# Side-chain replacements in a minibinder against a secondary thiamine-phosphate synthase enzyme

An arginine projects from a helix on the target, offering a positive charge at its tip and a hydrocarbon stem beneath. It belongs to a secondary thiamine-phosphate synthase enzyme from Acetobacteraceae, and the site around it includes a neighbouring strand that the 68-residue minibinder studied here lies alongside. All structures and effects on binding are computed estimates, and none has been tested by experiment.

Target sequence: MKQHTHRLTLRTQGKGLVPITRPVLDWVSGTGIFTGLLTLWCPHTSCSLTVQENADSTVRADIAAFFETLVPEEHGRYQHSTEGPDDMPAHLRTMLTQSGLTIPVMDSGPVLGIWQGLYLFEHRRTPHRREIVLHLFGT

Starting binder sequence: MSNKYKLELMYIIEYKDSEGEIRYKFNFEYKNEDGELIKISFISEEGSDELFDKYLEEAEEIIDEINQ

Structure prediction before any mutation:
């Protein structure tokens, strides 16, 4: 069994689903692991990870619109308000989504369906530096 | 309507070169409406935010010329 770790650092451009499939696939293929388990971890409390359809950009737009309705940036709605109007909504959106993804690796690649993309979901309205930790072990 | 390239993803990768020295690869990925990709990369011994900003400006200049 071999283990590999990697830190992917992104600069986000505000709220949205940032496609990270390509750099993840490129890293996995460079490890030489044929069969294993890949973990992605988002060590932040205001962004998250998801697997979502990668073909139609309107899917991502509809997801963004849904969360604006579900967790609005409304004055007086949240007791935690000292760090700006998007801070508590970002914590809630992170809580409602995933901090980590676990994906089998087979034939030297993560097992993604043809329509599955990997995304970092940025919840803050301004650009942020975001790190994603990748851990891969296997044979 | 434009077939212009727009920034989609920017990220940095830390890696070891063939001599074991730590290097940083700064990546800027641009796509147009047809889904065509241009990836602009810079390699440095340093992984600072200041250098990230510098390389972003350089990548944008290249893309601006392509989009003309």
């Amino acid at each position: 069994m071999k283990q590999h770790t990697h830190r992917l650092t992104l600069r986000t451009q505000g709220k949205g689903l940032v496609p990270i499939t390509r750099p993840v696939l490129d890293w996995v293929s460079g490890t030489g692991i044929f069969t294993g388990l890949l973990t992605l971890w988002c060590p932040h409390t205001s962004c998250s990870l998801t697997v979502q359809e990668n073909a139609d950009s309107t899917v991502r737009a509809d997801i963004a619109a849904f969360f604006e309705t579900l967790v609005p940036e409304e004055h007086g709605r949240y007791q935690h308000s000292t760090e700006g109007p998007d801070d508590m909504p970002a914590h809630l959106r992170t809580m409602l989504t995933q901090s980590g993804l676990t994906i089998p690796v087979m034939d030297s690649g993560p097992v993604l369906g043809i329509w599955q993309g990997l995304y970092l979901f940025e919840h803050r309205r301004t650009p942020h530096r975001r790190e994603i930790v990748l851990h891969l072990f296997g044979t | 309507m434009s077939n212009k390239y727009k920034l989609e993803l920017m990220y940095i990768i830390e890696y070891k070169d063939s001599e074991g020295e730590i290097r940083y690869k700064f990546n800027f990925e641009y796509k147009n409406e047809d889904g065509e990709l241009i990836k602009i990369s810079f390699i440095s011994e340093e992984g600072s935010d200041e250098l990230f900003d510098k390389y972003l400006e350089e990548a944008e200049e290249i893309i601006d010329e392509i989009n003309q």

That arginine is Arg22. In the starting model, it meets Glu29 and Lys31 on the binder's second strand and Leu37 on its third. The binder's first strand pairs with the target through backbone hydrogen bonds, Met10 to target Arg11 and Ile12 to target Thr9. Along the same strand, binder Leu9 and Tyr11 rest against target Leu10 and Pro23. From the binder's helix, Asp49 forms a salt bridge with target Arg129 and Asp53 forms another with target Arg11, against which binder Phe52 also rests.

Each trial alters the best design so far, called the incumbent, and is compared with it. The starting design is the first incumbent.

## Trial 1: Glu14 to Pro

On assessment, Glu14 to Pro seems to hurt predicted binding. This position on the binder's first strand is peripheral: the glutamate grazes target His6, and the proline grazes target Arg7 instead. So small a difference in contact explains little. Proline lacks an amide hydrogen and restricts the backbone, so it may unsettle the strand that pairs with the target. Glu14 stays.

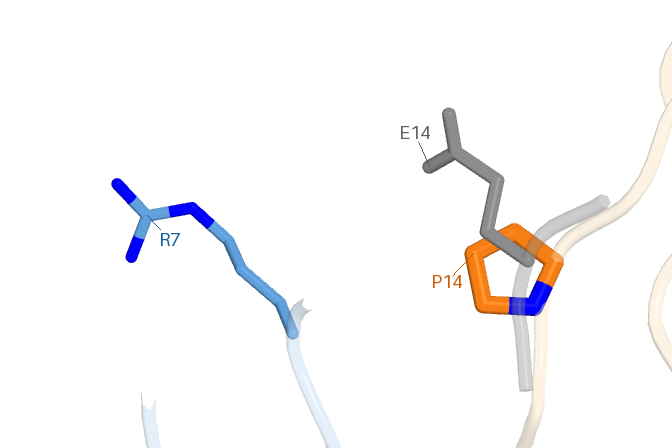
Glu14 to Pro near target Arg7, with the old side chain in gray, the new one in orange and target residues in blue. In every panel, a dashed line is a polar contact in that particular model; the text follows the consensus of the predictions, so the two can differ.

## Trial 2: Glu8 to Ser and Ile12 to Arg

With Glu8 to Ser and Ile12 to Arg, the binder is predicted to bind less avidly than the incumbent. On the first strand, Glu8 lies against target Pro19, while Ile12 both hydrogen-bonds to and rests on target Thr9. The variant has no reliable placement, so its contacts are unknown. Serine offers less surface, and the arginine adds positive charge near target Arg129; either could be responsible. Neither is kept.

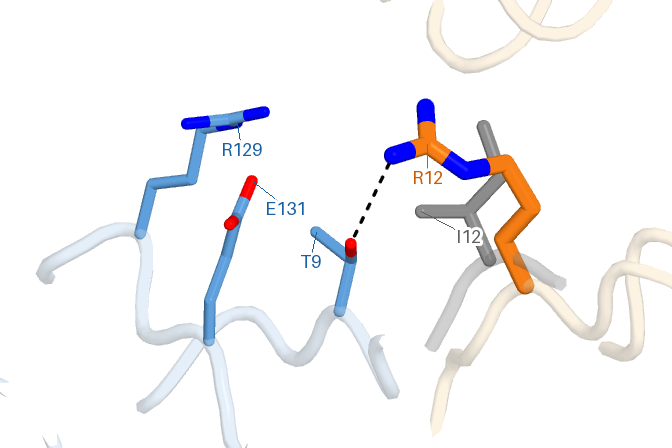
Ile12 to Arg, shown with target Thr9, Arg129 and Glu131.

## Trial 3: Glu14 to Met and Asp53 to Arg

When Glu14 to Met is combined with Asp53 to Arg, engagement with the target likely fades sharply. Binder Glu14 only brushes target His6, whereas Asp53 on the helix forms a salt bridge with target Arg11. No dependable arrangement emerges for the variant. Turning an attraction into a meeting of two arginines is a plausible cause, although the trial cannot separate the two replacements. The incumbent stands.

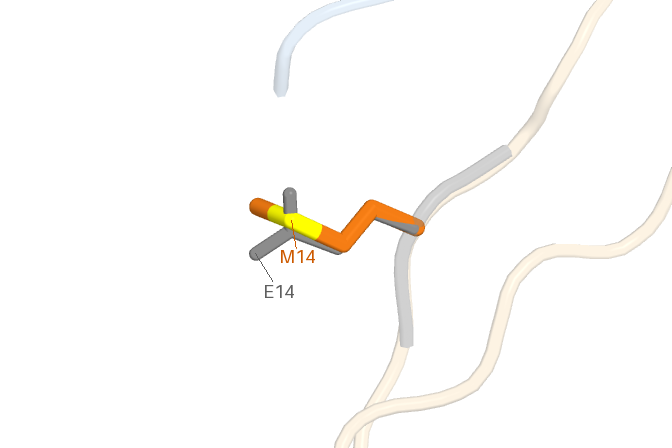
Glu14 to Met, with the variant laid onto the earlier design's pose and no target residue close enough to be drawn.

## Trial 4: Lys31 to Val

The consequence of Lys31 to Val is that predicted binding improves. The lysine, on the binder's second strand, holds a positive charge close to target Arg22, whereas valine is neutral and makes only glancing contact with it. The gain therefore probably owes more to relieved repulsion than to new packing, and valine's preference for strands may also help. The Val31 design becomes the incumbent.

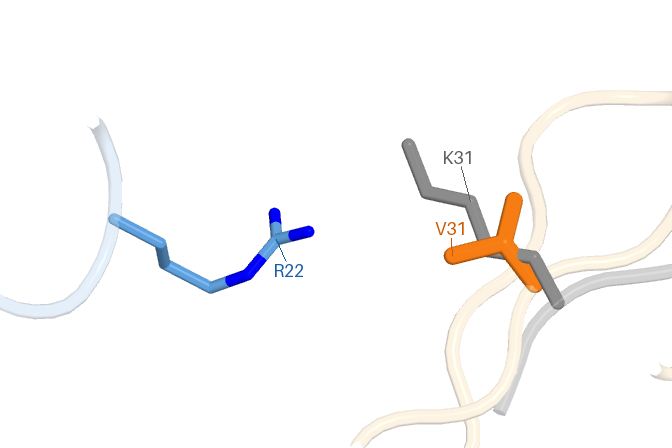
Lys31 to Val beside target Arg22.

## Trial 5: Glu8 to Pro and Glu29 to Arg

The mutant carrying Glu8 to Pro and Glu29 to Arg has greatly diminished predicted binding. In the incumbent, both glutamates form salt bridges with target Arg22, and Glu8 also rests on target Pro19. The variant cannot be positioned with confidence. It removes both acidic partners, puts a like charge in place of one and introduces proline into the pairing strand, any of which could contribute. Both glutamates are retained.

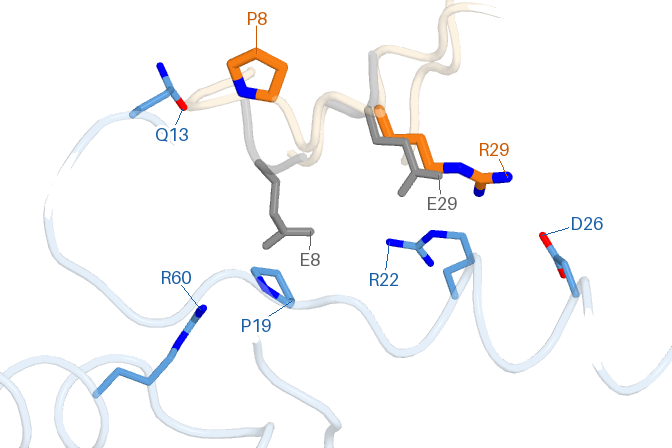
Glu8 to Pro and Glu29 to Arg, with the variant laid onto the earlier design's pose, among target Gln13, Pro19, Arg22, Asp26 and Arg60.

## Trial 6: Asp53 to Phe

For the Asp53 to Phe variant, we would expect binding to be far weaker than the incumbent's. The aspartate's salt bridge ties the binder's helix to target Arg11, and without it the model finds no trustworthy complex. An aromatic ring can stack against arginine, but it evidently does not stand in for the carboxylate here. Because the replacement is made alone, the loss can be assigned to position 53, through missing charge, added bulk or both. Asp53 stays.

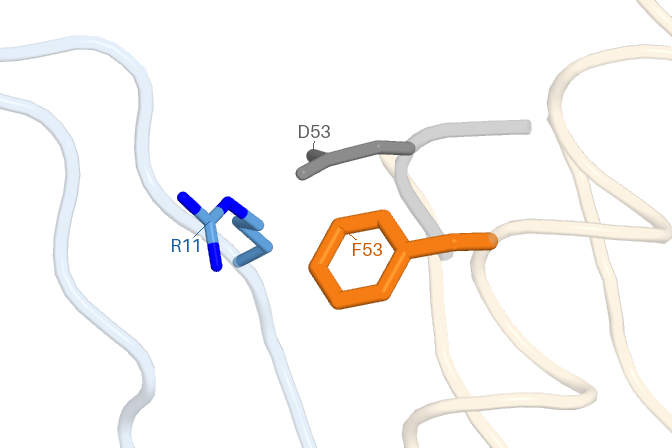
Asp53 to Phe beside target Arg11.

## Trial 7: Val31 to Phe

Judged from the model, Val31 to Phe seems to hurt binding. Both side chains only skim target Arg22 from the binder's second strand, so the ring gains no substantial contact and the contacts do not explain the decline. Neutrality alone is apparently insufficient at this position, and size or shape may matter too. Val31 is retained.

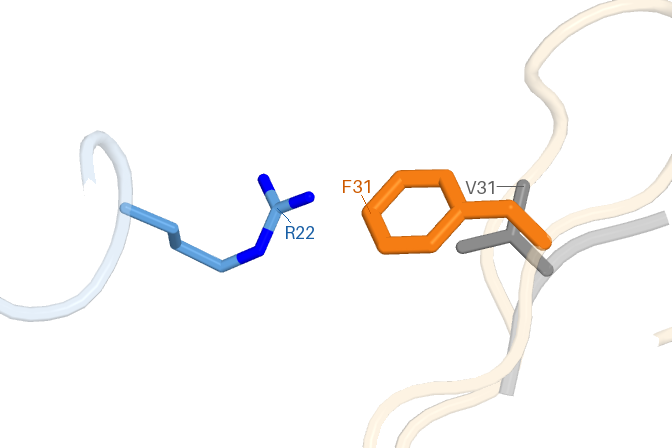
Val31 to Phe beside target Arg22.

## Trial 8: Val31 to Ile

The binder with Val31 to Ile is predicted to bind about as avidly as the incumbent. Isoleucine, like valine, brushes target Arg22, and elsewhere binder Leu7 loses its packing against target Gln13 without an evident net cost. The two residues that fare best at position 31 are both neutral and branched at the beta carbon, a shape well suited to a strand. With no gain, the incumbent keeps valine.

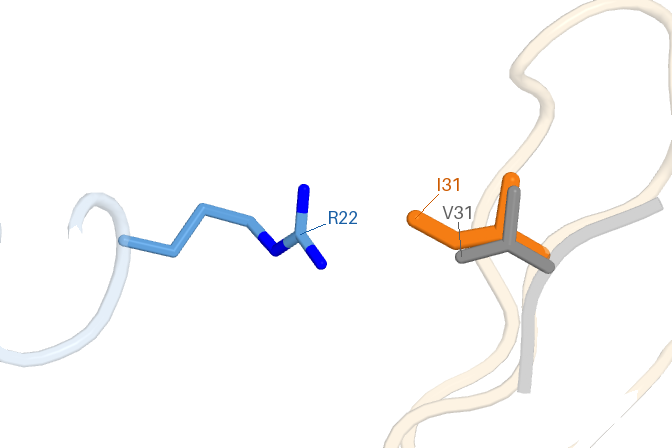
Val31 to Ile beside target Arg22.

## Trial 9: Leu7 to Tyr and Asp53 to Glu

With Leu7 to Tyr and Asp53 to Glu, engagement likely falls away steeply. In the incumbent, Leu7 on the first strand lies against target Gln13 and Asp53 pairs with target Arg11; the variant's placement is too uncertain to interpret. Glutamate preserves the negative charge, so charge at position 53 does not by itself guarantee a good design. Its extra length may misplace the carboxylate, or the tyrosine may fit poorly. Neither is carried forward.

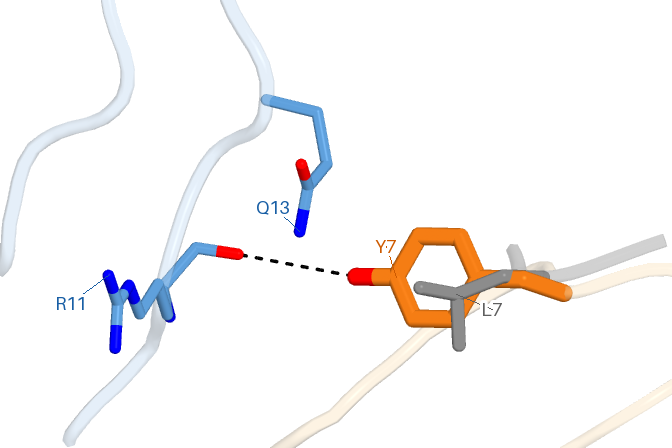
Leu7 to Tyr, shown with target Arg11 and Gln13.

## Trial 10: Asp34 to Ser

The result of Asp34 to Ser is that predicted binding roughly holds. The position lies in a binder loop, and neither residue makes lasting contact with the target. Removing a negative charge away from the interface thus appears to matter little. The incumbent keeps Asp34.

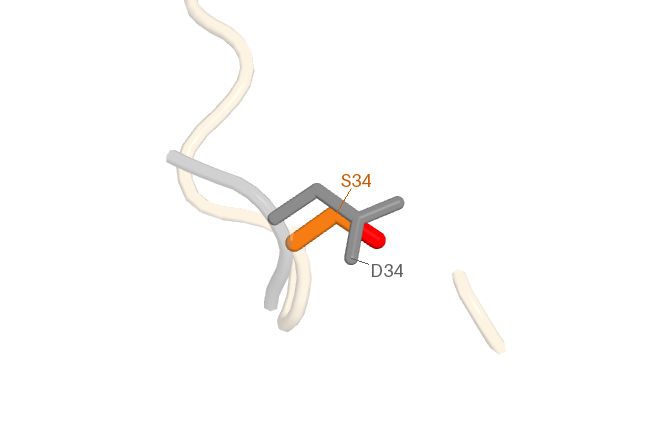
Asp34 to Ser, with no target residue close enough to be drawn.

## Trial 11: Leu9 to Gln

In the Leu9 to Gln mutant, computed binding is diminished. From the binder's first strand, the leucine nestles against target Leu10, Ile20 and Pro23. With glutamine the binder adopts a different pose, in which the new side chain hydrogen-bonds to the backbone of target Leu17 and lies against target Val18. A polar amide probably suits the original hydrophobic patch poorly, and the new contacts do not appear to compensate. Leu9 stays.

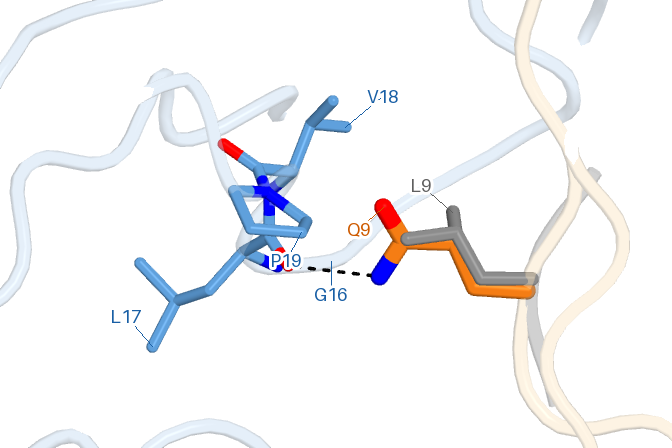
Leu9 to Gln, with the old binder laid onto the new pose, near target Gly16, Leu17, Val18 and Pro19.

## Trial 12: Glu29 to Lys

For Glu29 to Lys, we would expect binding to be much weaker than the incumbent's. The glutamate on the binder's second strand forms a salt bridge with target Arg22, and the lysine variant yields no convincing arrangement. Reversing the charge presumably exchanges attraction for repulsion. This agrees with trial 4, in which removing a lysine near the same arginine improves the prediction. Glu29 is retained.

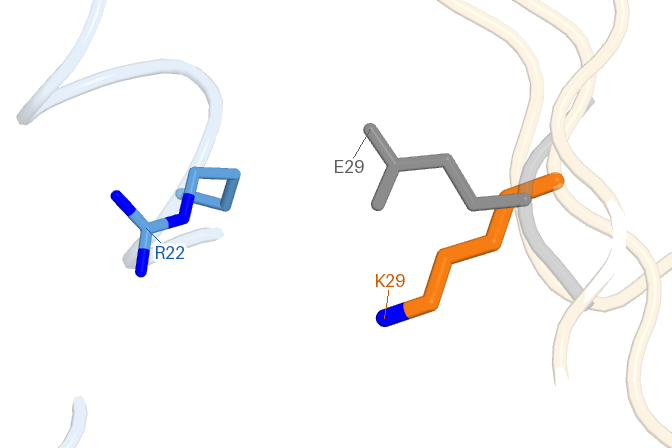
Glu29 to Lys beside target Arg22.

## Trial 13: Leu9 to Phe and Ile12 to Trp

Taken together, Leu9 to Phe and Ile12 to Trp seem to hurt predicted binding severely. Binder Leu9 occupies the patch formed by target Leu10, Ile20 and Pro23, and Ile12 shares a backbone hydrogen bond with target Thr9. The variant cannot be placed reliably. Large rings might hold the paired strands apart, but the trial does not show which replacement is responsible. Both are discarded.

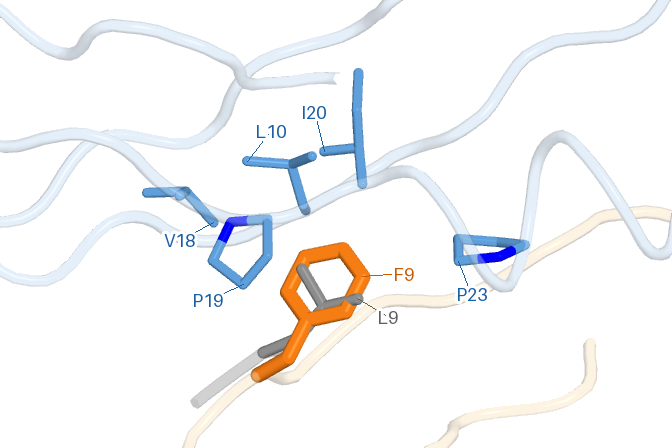
Leu9 to Phe among target Leu10, Val18, Pro19, Ile20 and Pro23.

## Trial 14: Glu29 to Asp and Asp53 to Trp

The binder with Glu29 to Asp and Asp53 to Trp is expected to bind far less avidly than the incumbent. The original residues form salt bridges with target Arg22 and Arg11, respectively, and no credible complex is obtained after their replacement. Aspartate may be too short at position 29. However, an aromatic residue at position 53 is enough for a large loss in trial 6, so this trial says little about the aspartate. The incumbent is unchanged.

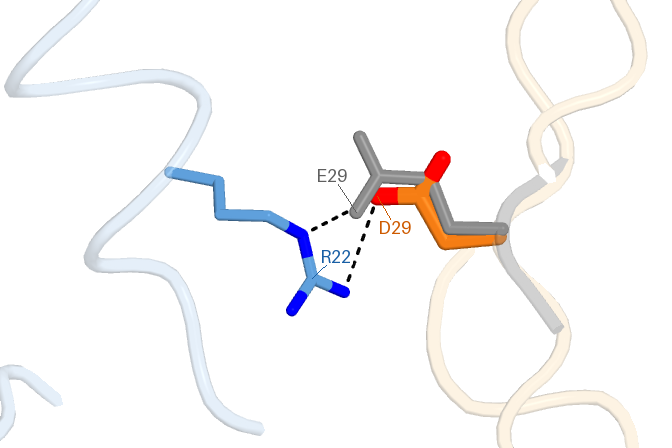
Glu29 to Asp beside target Arg22.

## Trial 15: Glu29 to Ile

With Glu29 to Ile, engagement with the target likely fades. The salt bridge from the binder's second strand to target Arg22 gives way to a faint touch. The decline is smaller than with lysine, which suggests an order of preference: glutamate attracts the arginine, isoleucine forfeits that attraction and lysine adds repulsion. Glu29 stays.

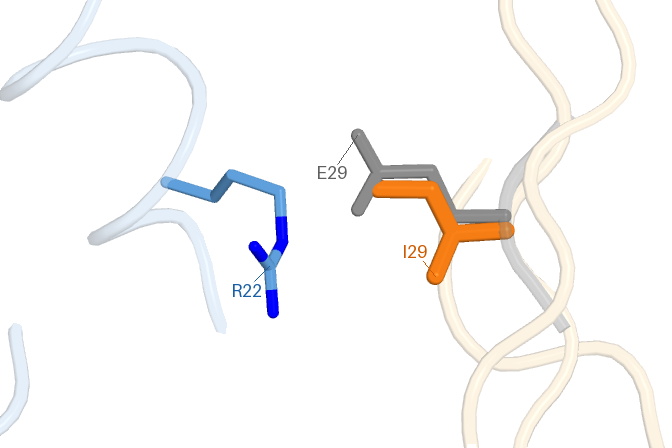
Glu29 to Ile beside target Arg22.

## Trial 16: Met10 to Val and Asp53 to Gln

The joint consequence of Met10 to Val and Asp53 to Gln is that predicted binding worsens greatly. Both binder positions address target Arg11: Met10 hydrogen-bonds to its backbone and lies across it and target Gln13, while Asp53 supplies the salt bridge. The variant's position is unresolved. Valine has less reach than methionine and glutamine carries no charge, so both packing and attraction may suffer, in unknown proportions. Neither is kept.

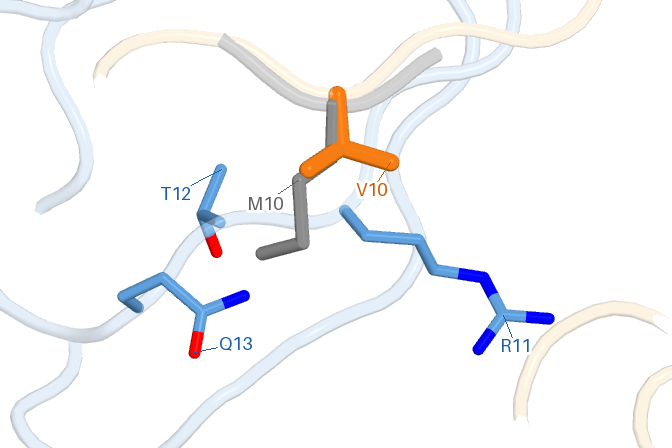
Met10 to Val, shown with target Arg11, Thr12 and Gln13.

## Trial 17: Met1 to Gly and Ile13 to Val

The mutant combining Met1 to Gly and Ile13 to Val has enhanced predicted binding. Neither residue at the binder's amino terminus makes persistent contact with the target, and on the first strand valine rests against target His6 just as isoleucine does. The contacts therefore leave the gain unexplained, and neither replacement can be credited alone. Both join Val31 in the new incumbent.

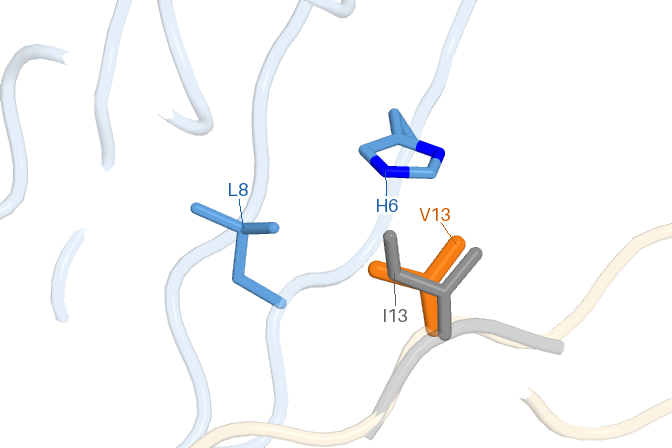
Ile13 to Val, shown with target His6 and Leu8.

## Trial 18: Leu7 to Met

For the Leu7 to Met variant, we would expect binding to be weaker than the incumbent's. Leu7 now only grazes target Gln13, and with methionine this first-strand position gains a hydrogen bond to Gln13 that involves the backbone. Elsewhere, however, binder Ile12 no longer rests on target Thr9, nor binder Leu37 on target Arg22. Those losses may outweigh the new bond. Leu7 is retained.

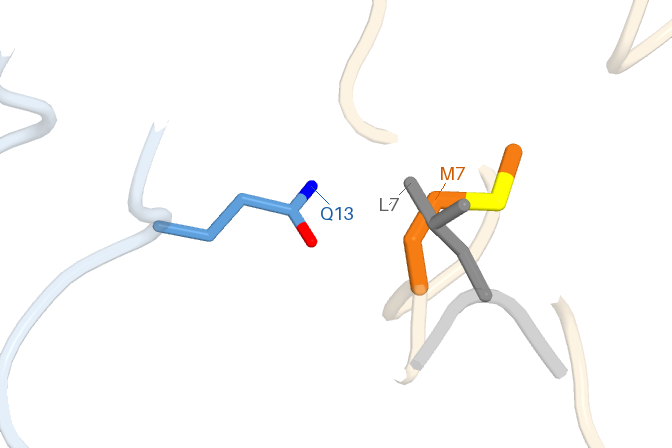
Leu7 to Met beside target Gln13.

## Trial 19: Ile12 to Met

On assessment, Ile12 to Met seems to help predicted binding. Methionine preserves both the first strand's backbone hydrogen bond to target Thr9 and the packing against that residue. Its flexible, unbranched side chain may settle more comfortably there, although the unchanged contacts do not establish a cause. The Met12 design becomes the incumbent.

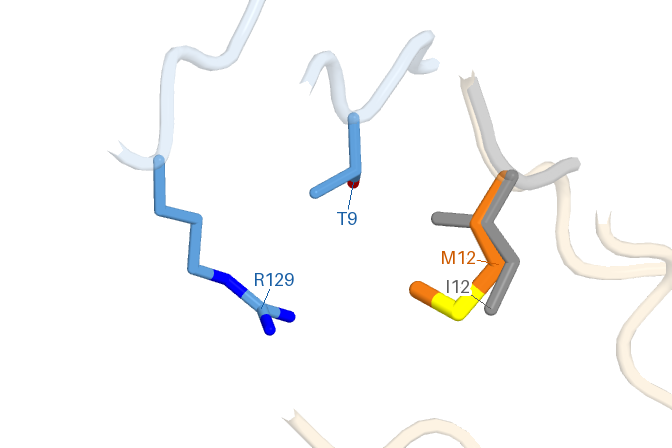
Ile12 to Met, shown with target Thr9 and Arg129.

## The resulting design

The best design overall carries Met1 to Gly, Ile12 to Met, Ile13 to Val and Lys31 to Val. It is predicted to bind far better than the starting design, and its interface is modelled with confidence.

Final binder sequence: GSNKYKLELMYMVEYKDSEGEIRYKFNFEYVNEDGELIKISFISEEGSDELFDKYLEEAEEIIDEINQ

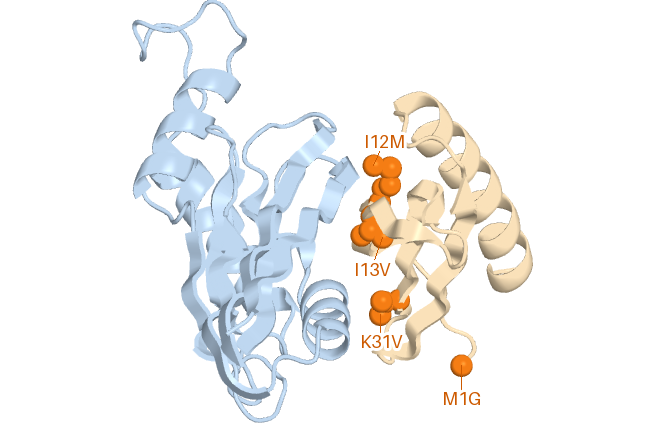
The whole final complex, with the target in pale blue, the binder in pale orange and the side chains that differ from the start as orange spheres.

## What the target wants from a binder

The predictions favor a binder strand that pairs with target Thr9 and Arg11 through the backbone at positions 12 and 10, and that presents mainly nonpolar side chains of moderate size. Binder Leu9 suits the patch of target Leu10, Ile20 and Pro23, and methionine is preferred to isoleucine at position 12. The best model also has Met10 across target Arg11 and Gln13, Tyr11 against target Leu8, Leu10 and Pro23, Val13 against target His6 and Glu8 against target Pro19, though none of these is tested alone.

Around this strand, the predictions favor acidic partners for the target's arginines: Glu29 for Arg22 and Asp53 for Arg11. Binder Asp49 pairs with target Arg129, and Leu37 and Phe52 rest on target Arg22 and Arg11, but these positions are never varied. Position 31 does best with valine or isoleucine.

The predictions disfavor positive charge near target Arg22, loss of the acids at binder positions 29 and 53, phenylalanine at position 31, glutamine at position 9, methionine at position 7 and proline at position 14. Large aromatic replacements along the pairing strand also warrant caution, although they appear only in combination with other changes.